A binder for this site on BamG1, a predicted subunit E of NADH-quinone oxidoreductase, has to meet a chemically mixed surface, where nonpolar side chains lie among acidic and basic groups and exposed loop backbone. Covering such a surface displaces water from greasy and polar atoms alike. All structures and binding outcomes here were computed, not measured.

Target sequence: MEIEKVDQIIDKHNGEVSSLLQIMLDIQSENNWLPKEALGRVSEKLDVPLTRIQHIATFYKAFSLVPKGRHKVHICVGTACHVRGATRILDTVEEAIGIKPGETDLDLKFSLETVNCLGCCALGPVMEVGGKVHGKMSPVKTAEALKTYE

Starting minibinder, 85 residues: SSAARRRLWNIAFDAAKDWAEKNGFDVEKIRETFSPRNVEDLLAFIANFMSRKDFDRFIAKLRAAGAVDDKMVARLYRLFDKLHQ

Predicted structure:
Amino acid sequence: MEIEKVDQIIDKHNGEVSSLLQIMLDIQSENNWLPKEALGRVSEKLDVPLTRIQHIATFYKAFSLVPKGRHKVHICVGTACHVRGATRILDTVEEAIGIKPGETDLDLKFSLETVNCLGCCALGPVMEVGGKVHGKMSPVKTAEALKTYE
Amino acid sequence: SSAARRRLWNIAFDAAKDWAEKNGFDVEKIRETFSPRNVEDLLAFIANFMSRKDFDRFIAKLRAAGAVDDKMVARLYRLFDKLHQ
Repeated sequence: MEIEKVDQIIDKHNGEVSSLLQIMLDIQSENNWLPKEALGRVSEKLDVPLTRIQHIATFYKAFSLVPKGRHKVHICVGTACHVRGATRILDTVEEAIGIKPGETDLDLKFSLETVNCLGCCALGPVMEVGGKVHGKMSPVKTAEALKTYE
Repeated sequence: SSAARRRLWNIAFDAAKDWAEKNGFDVEKIRETFSPRNVEDLLAFIANFMSRKDFDRFIAKLRAAGAVDDKMVARLYRLFDKLHQ
């Protein structure tokens, strides 16, 4: 996450210490996790000890301190997709990239999540990678599609 | 294996907990967030937030406990380097 973006978020809240939690929520929303560089910049600009910010970041479930993979994989497991075999697709993804939902691989290539609705249930089973929708997935198509990501 | 991943998790958590407390992280929340079956996320968190000096000490503890081999150590340092670019 660029420091310029962090500064924009801080300035939106007038650099007020009273807005610390909202500033952190805005960073989380923009970046999907809290990078150490962003937390360091918030500490500097708001004059709040970094140890305090890191305590808050671990305390609230809204925040993630886990680096995310460059390819974010979402598998729809909503009712319509479940009937069409989403569980089998999810099993294939877990085996192919070696992680479970909620995890990121150690090489920071993939992060995996399940979602209840991608708005594409007619195309089920659906896998979304970095905003690109892969519809009508089968185990073979799923494994092949994942191989195309660097 | 599940047993090997749990063993690595326990060793990694023990090796990092004093560092985590010193840096303001809530150690009990870390235990809740990074279940023993999710050792990769714990390692990524540790690699991202530790200084190189602390990480070297951490890796030394993992090697001394027999929890990682040379291949895994190389992989962990690649992760560290990627996160600290």

Each candidate was made from and compared with the baseline, the best design so far, which was initially the starting sequence. All mutations were in the binder, and target residues are identified as such.

## Candidate 1: I30V

I30V shortened a helix 2 side chain that only grazed target T58. With this mutation, the binder was expected to bind less tightly. No reliable bound arrangement emerged, and so marginal a contact did not explain the loss.

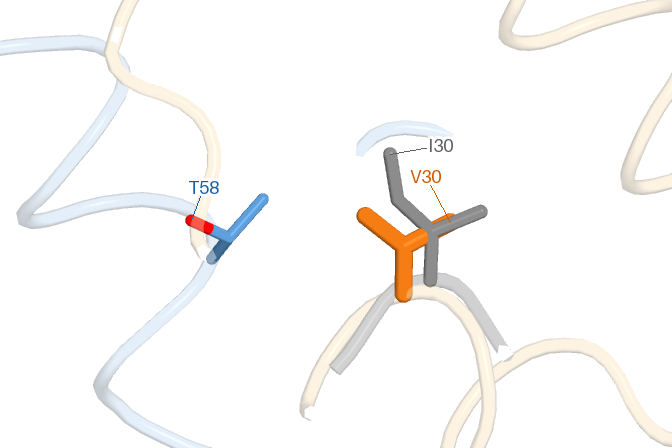
I30V beside target T58, with the old side chain gray, the new one orange and target residues blue. These views use one predicted model apiece and draw its polar contacts as dashes; the text goes by what most predictions agree on, which may be fewer bonds.

## Candidate 2: N48M and L79Y

N48M replaced a helix 3 amide resting on target W33 and P67, while L79Y enlarged a helix 5 residue against target L106 and L108. If tested, the pair should come out behind the baseline. The complex could not be modeled with confidence, and neither mutation's share was isolated.

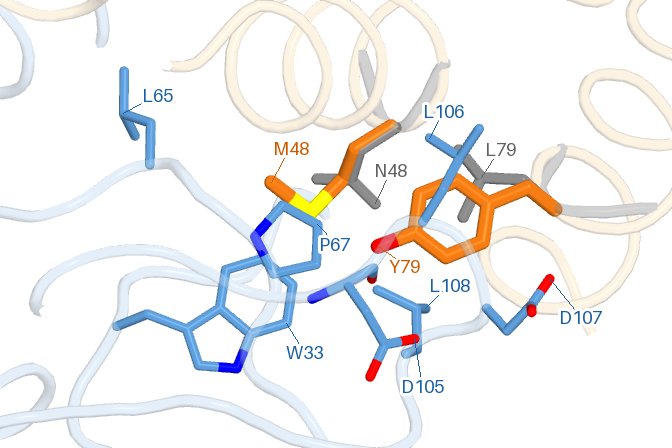
N48M and L79Y overlaid on the baseline pose, near target W33, P67, L106 and L108.

## Candidate 3: F25M and F45Y

F25M removed a loop ring touching target Q54, T58 and L65, and F45Y added a hydroxyl to a helix 3 ring against target L65. As modeled, the combination appeared to impair binding. Its placement was uncertain, but either change may have disturbed packing around that shared leucine.

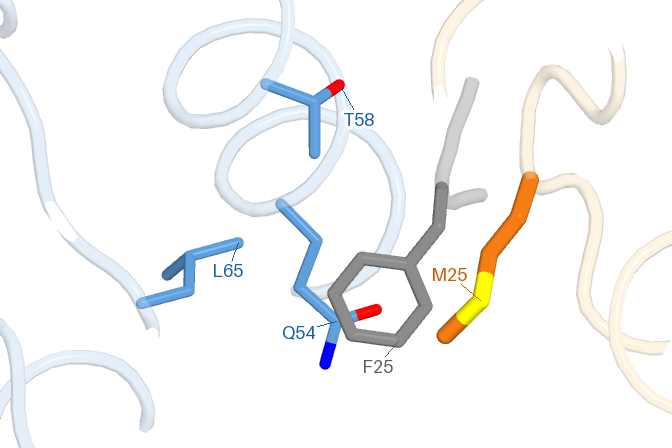
F25M with target Q54, T58 and L65.

## Candidate 4: N48I

N48I put a branched hydrocarbon where asparagine had met target W33 and P67. The variant's predicted engagement with the target faded, leaving no dependable pose. Together with candidate 2, this suggested that the position suited a small polar amide better than a nonpolar side chain.

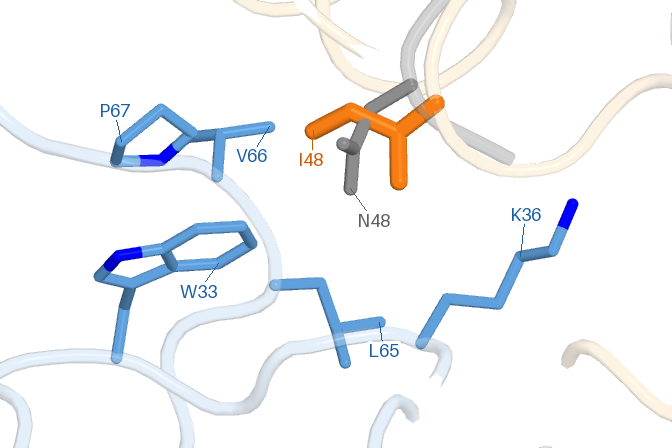
N48I among target W33, K36, L65, V66 and P67.

## Candidate 5: K29N

K29N replaced a helix 2 lysine lying against target F59. The computed outcome was no real change in binding, and the baseline was kept. N29 hydrogen-bonded to the backbone of target T58 and F59, while binder D26 gained packing against target T58, perhaps offsetting the lost lysine contact.

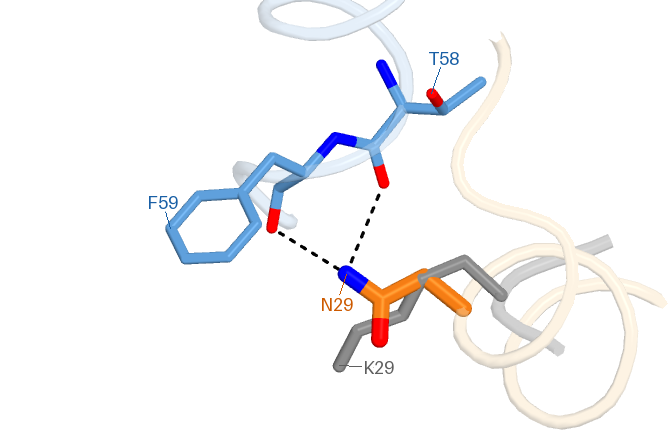
K29N beside target T58 and F59.

## Candidate 6: L43I and R75P

L43I altered a helix 3 residue without a consistent target contact. R75P replaced a helix 5 arginine that touched target L106 and formed a salt bridge with target D107. With both, the binder was expected to bind less tightly. New contacts could not be assigned, though proline cannot form that bridge and may have distorted the helix.

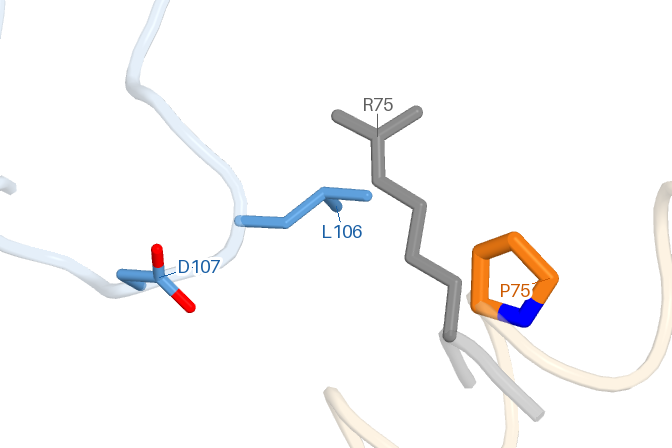
R75P with target L106 and D107.

## Candidate 7: F49Y and K82D

F49Y added a hydroxyl to the helix 3 ring nestled against target K36, L39 and L65. K82D reversed the charge of a helix 5 lysine that lay near target R70 and hydrogen-bonded to the backbone of target D107. In a test, this candidate should trail the baseline. Its binding geometry was unresolved; a buried hydroxyl or the lost hydrogen bond may have outweighed any new charge attraction.

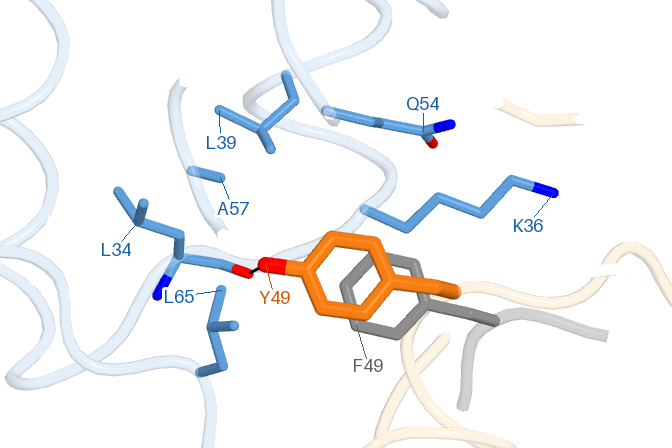
F49Y among target L34, K36, L39 and L65.

## Candidate 8: L43F and F49D

L43F enlarged a residue with no regular target partner, and F49D replaced the ring against target K36, L39 and L65. The modeled pair appeared to weaken binding, and no convincing complex formed. Placing a carboxylate among leucines was a plausible cause, although L43F could have contributed.

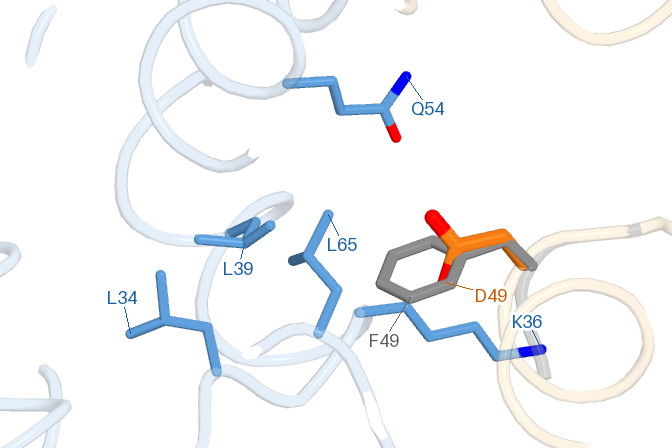
F49D overlaid on the baseline pose, near target K36, L39 and L65.

## Candidate 9: N38E

N38E introduced an acid at a loop position that brushed target E103. The variant's engagement with the target was predicted to fade. No trustworthy pose was available, but repulsion between neighboring carboxylates was a reasonable inference.

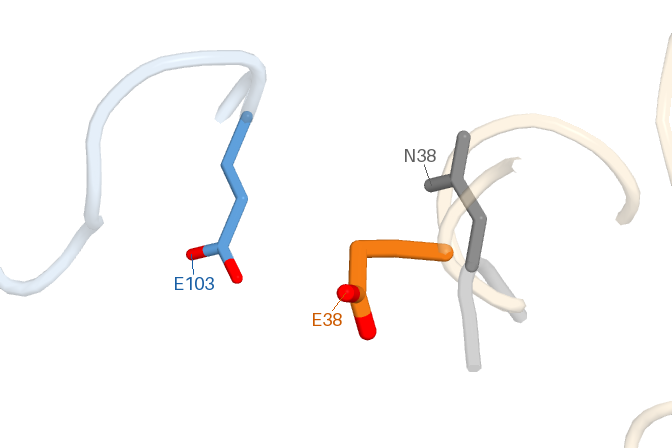
N38E beside target E103.

## Candidate 10: F49D and R75M

F49D again replaced the ring against target K36, L39 and L65, now with R75M at the arginine contacting target L106 and D107. The predicted outcome was a loss of binding. The interface was poorly defined, possibly because nonpolar packing and a salt bridge were removed together.

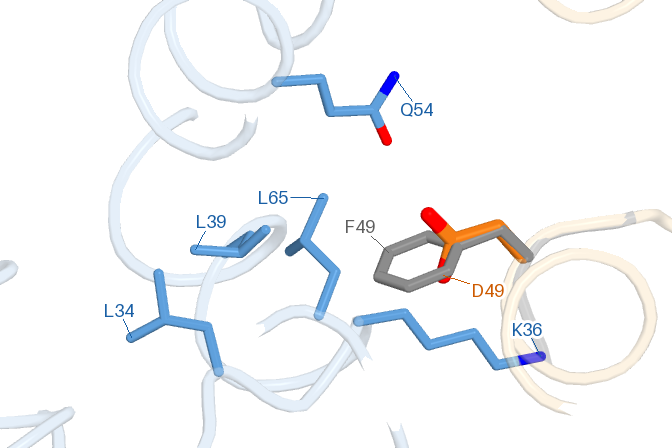
F49D superimposed on the baseline pose, with target K36, L39 and L65.

## Candidate 11: E40H

E40H replaced a helix 3 glutamate close to the like-charged target E103. With it, the binder was expected to bind more tightly, and this became the baseline. H40 lay against target E103 and L106 and made a backbone hydrogen bond to the former, as did binder V39. Binder L43 reached target L106 and binder A44 shifted from target P67 to V66, while binder F25 and D41 lost their packing against target L65 and V66, respectively. Relief of repulsion probably let helix 3 settle against the acidic loop.

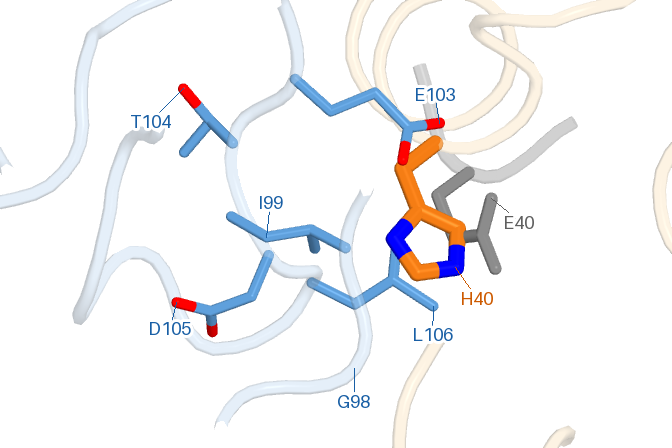
E40H with target I99, E103, T104 and L106.

## Candidate 12: D41N and H84N

D41N neutralized a helix 3 aspartate hydrogen-bonded to the backbone of target T104. H84N changed a helix 5 residue that now only skimmed target K36 and E37. If tested, the pair should come out far ahead of the baseline, and both were carried forward. N41 touched target V66 and E103 and hydrogen-bonded to the backbone of target G102 and T104, whereas N84 scarcely reached target K36. Among other shifts, binder R5 bonded to the backbone of target G98. The contacts pointed to D41N, whose amide can donate hydrogen bonds without repelling the loop's acids, but it was not tried alone.

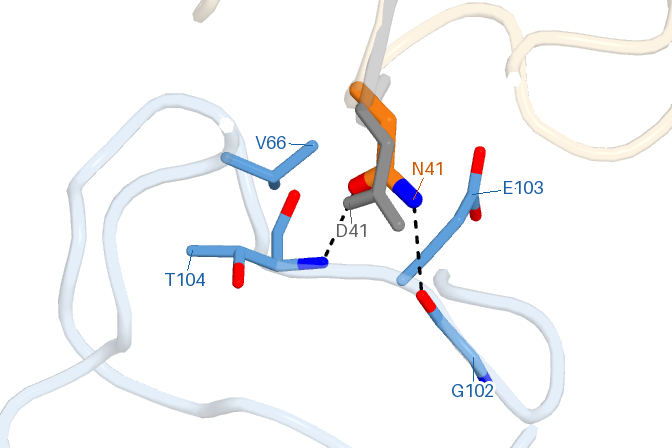
D41N with target V66, G102, E103 and T104.

## Candidate 13: N41D and K82M

N41D restored the acid where asparagine bridged the backbone of target G102 and T104. K82M replaced the lysine near target R70 and D107. In the model, the two appeared to impair binding. D41 kept only its contact with target V66, while M82 exchanged a hydrogen bond for packing against target D107 and L108. The lost hydrogen bonds probably outweighed that packing.

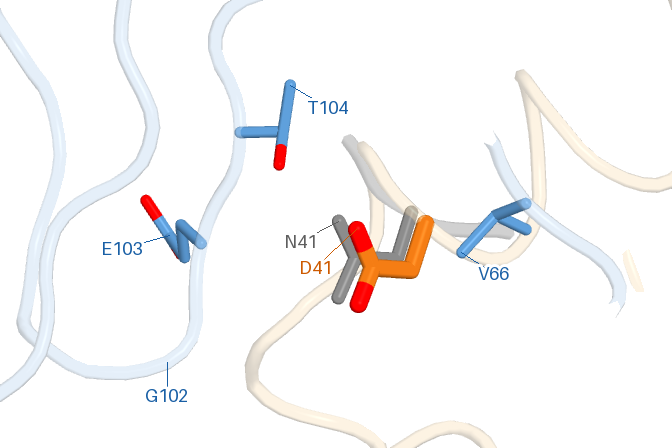
N41D with target V66, G102, E103 and T104.

## Candidate 14: A44I

A44I enlarged a helix 3 alanine touching target P67. The variant's predicted engagement intensified greatly, making it the new baseline. I44 reached target V66, P67, T104 and L108, apparently filling a largely nonpolar hollow that a methyl group could not. Binder H40 also met target I99, and binder R5 traded its hydrogen bond for contact with target K100, while binder L83 lost touch with target P67.

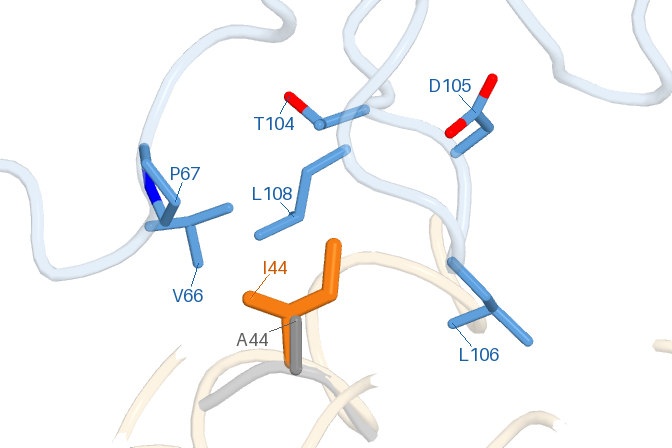
A44I among target V66, P67, T104 and L108.

## Candidate 15: F34Y

F34Y added a hydroxyl to a loop ring resting on target V66. The computed outcome was essentially unchanged binding, so the baseline stood. Y34 kept the same contact, suggesting that the shared ring did the work.

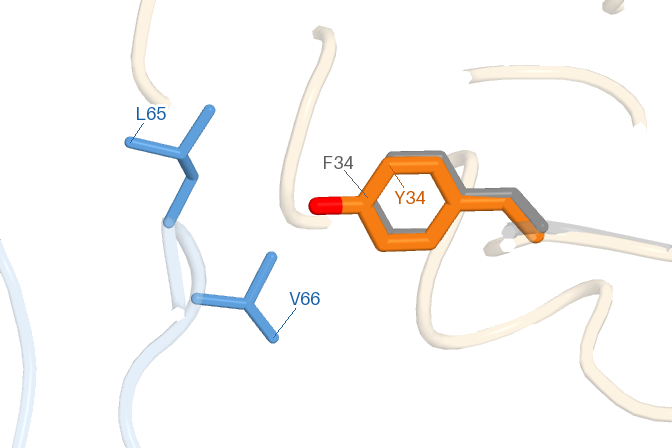
F34Y beside target L65 and V66.

## Candidate 16: N41L

N41L substituted a similarly sized hydrocarbon for the amide contacting target V66, G102, E103 and T104. With it, the binder was expected to bind less tightly. L41 touched only target E103 and lost the hydrogen bonds to the loop backbone, supporting the inference that amide chemistry mattered more than size.

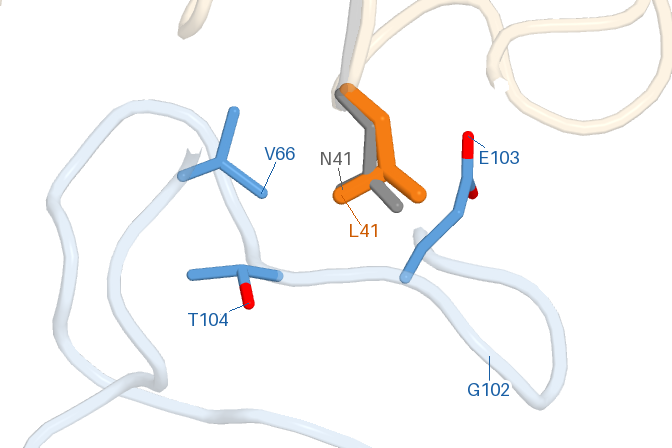
N41L with target V66, G102, E103 and T104.

## Candidate 17: N84H

N84H restored histidine at a position in glancing contact with target K36. If tested, it should come out level with the baseline, which was retained. H84 was equally peripheral, implying that D41N had supplied most of the predicted gain in candidate 12.

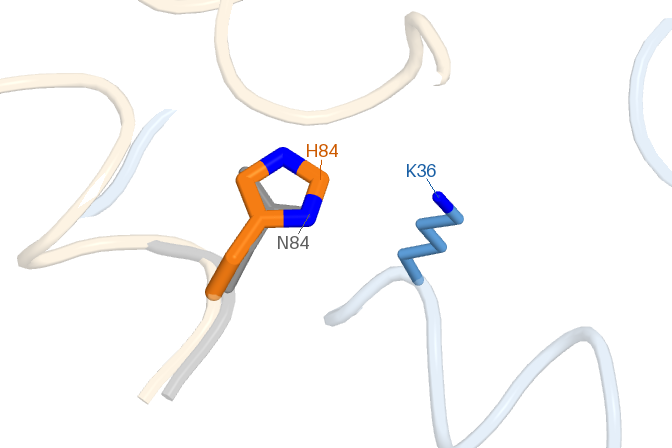
N84H beside target K36.

## Candidate 18: D26H and F49L

D26H changed a loop residue that touched target H55 and made a backbone hydrogen bond to target T58. F49L shrank the side chain against target K36, L39 and L65. Modeled together, they appeared to leave binding unaffected, and neither was kept. H26 added packing against target T58 and F59, while L49 no longer reached target L39. Both may have been neutral, or their effects may have canceled.

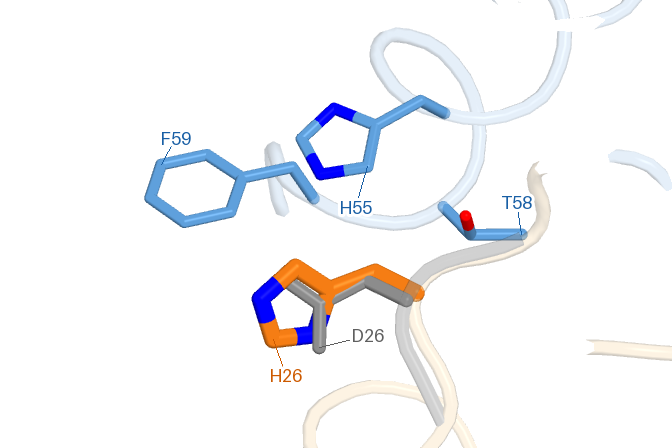
D26H with target H55, T58 and F59.

## Final design and site preferences

The best design was candidate 14, which carried E40H, D41N, A44I and H84N and was predicted to bind far better than the start.

Final sequence: SSAARRRLWNIAFDAAKDWAEKNGFDVEKIRETFSPRNVHNLLIFIANFMSRKDFDRFIAKLRAAGAVDDKMVARLYRLFDKLNQ

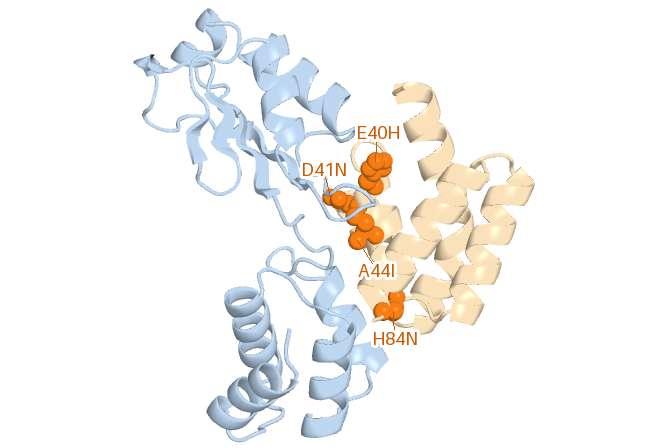
The final complex, with the target pale blue, the binder pale orange and side chains differing from the start as orange spheres.

The predictions favored a helix 3 matched to the target loop around E103: histidine rather than an acid at binder position 40, asparagine at 41 to hydrogen-bond with the loop backbone, and isoleucine at 44 to fit between target V66, P67, T104 and L108.

Around this center, binder F25 lay against target Q54 and T58, binder F45 and F49 covered target L65, and binder M72, L76, L79 and L83 covered target L106 and L108, beside a salt bridge from binder R75 to target D107. These contacts suggested keeping nonpolar side chains and the arginine, although their individual contributions were not isolated. Binder positions 29, 34 and 84 tolerated the alternatives tried.

The predictions disfavored acids at binder positions 38, 40 and 41, nonpolar replacements for N41 or N48, and valine at 30. Combinations placing aspartate or tyrosine at 49, or removing R75, also fared worse. Overall, they favored nonpolar bulk where there was room for it and uncharged hydrogen-bonding groups along the acidic loop.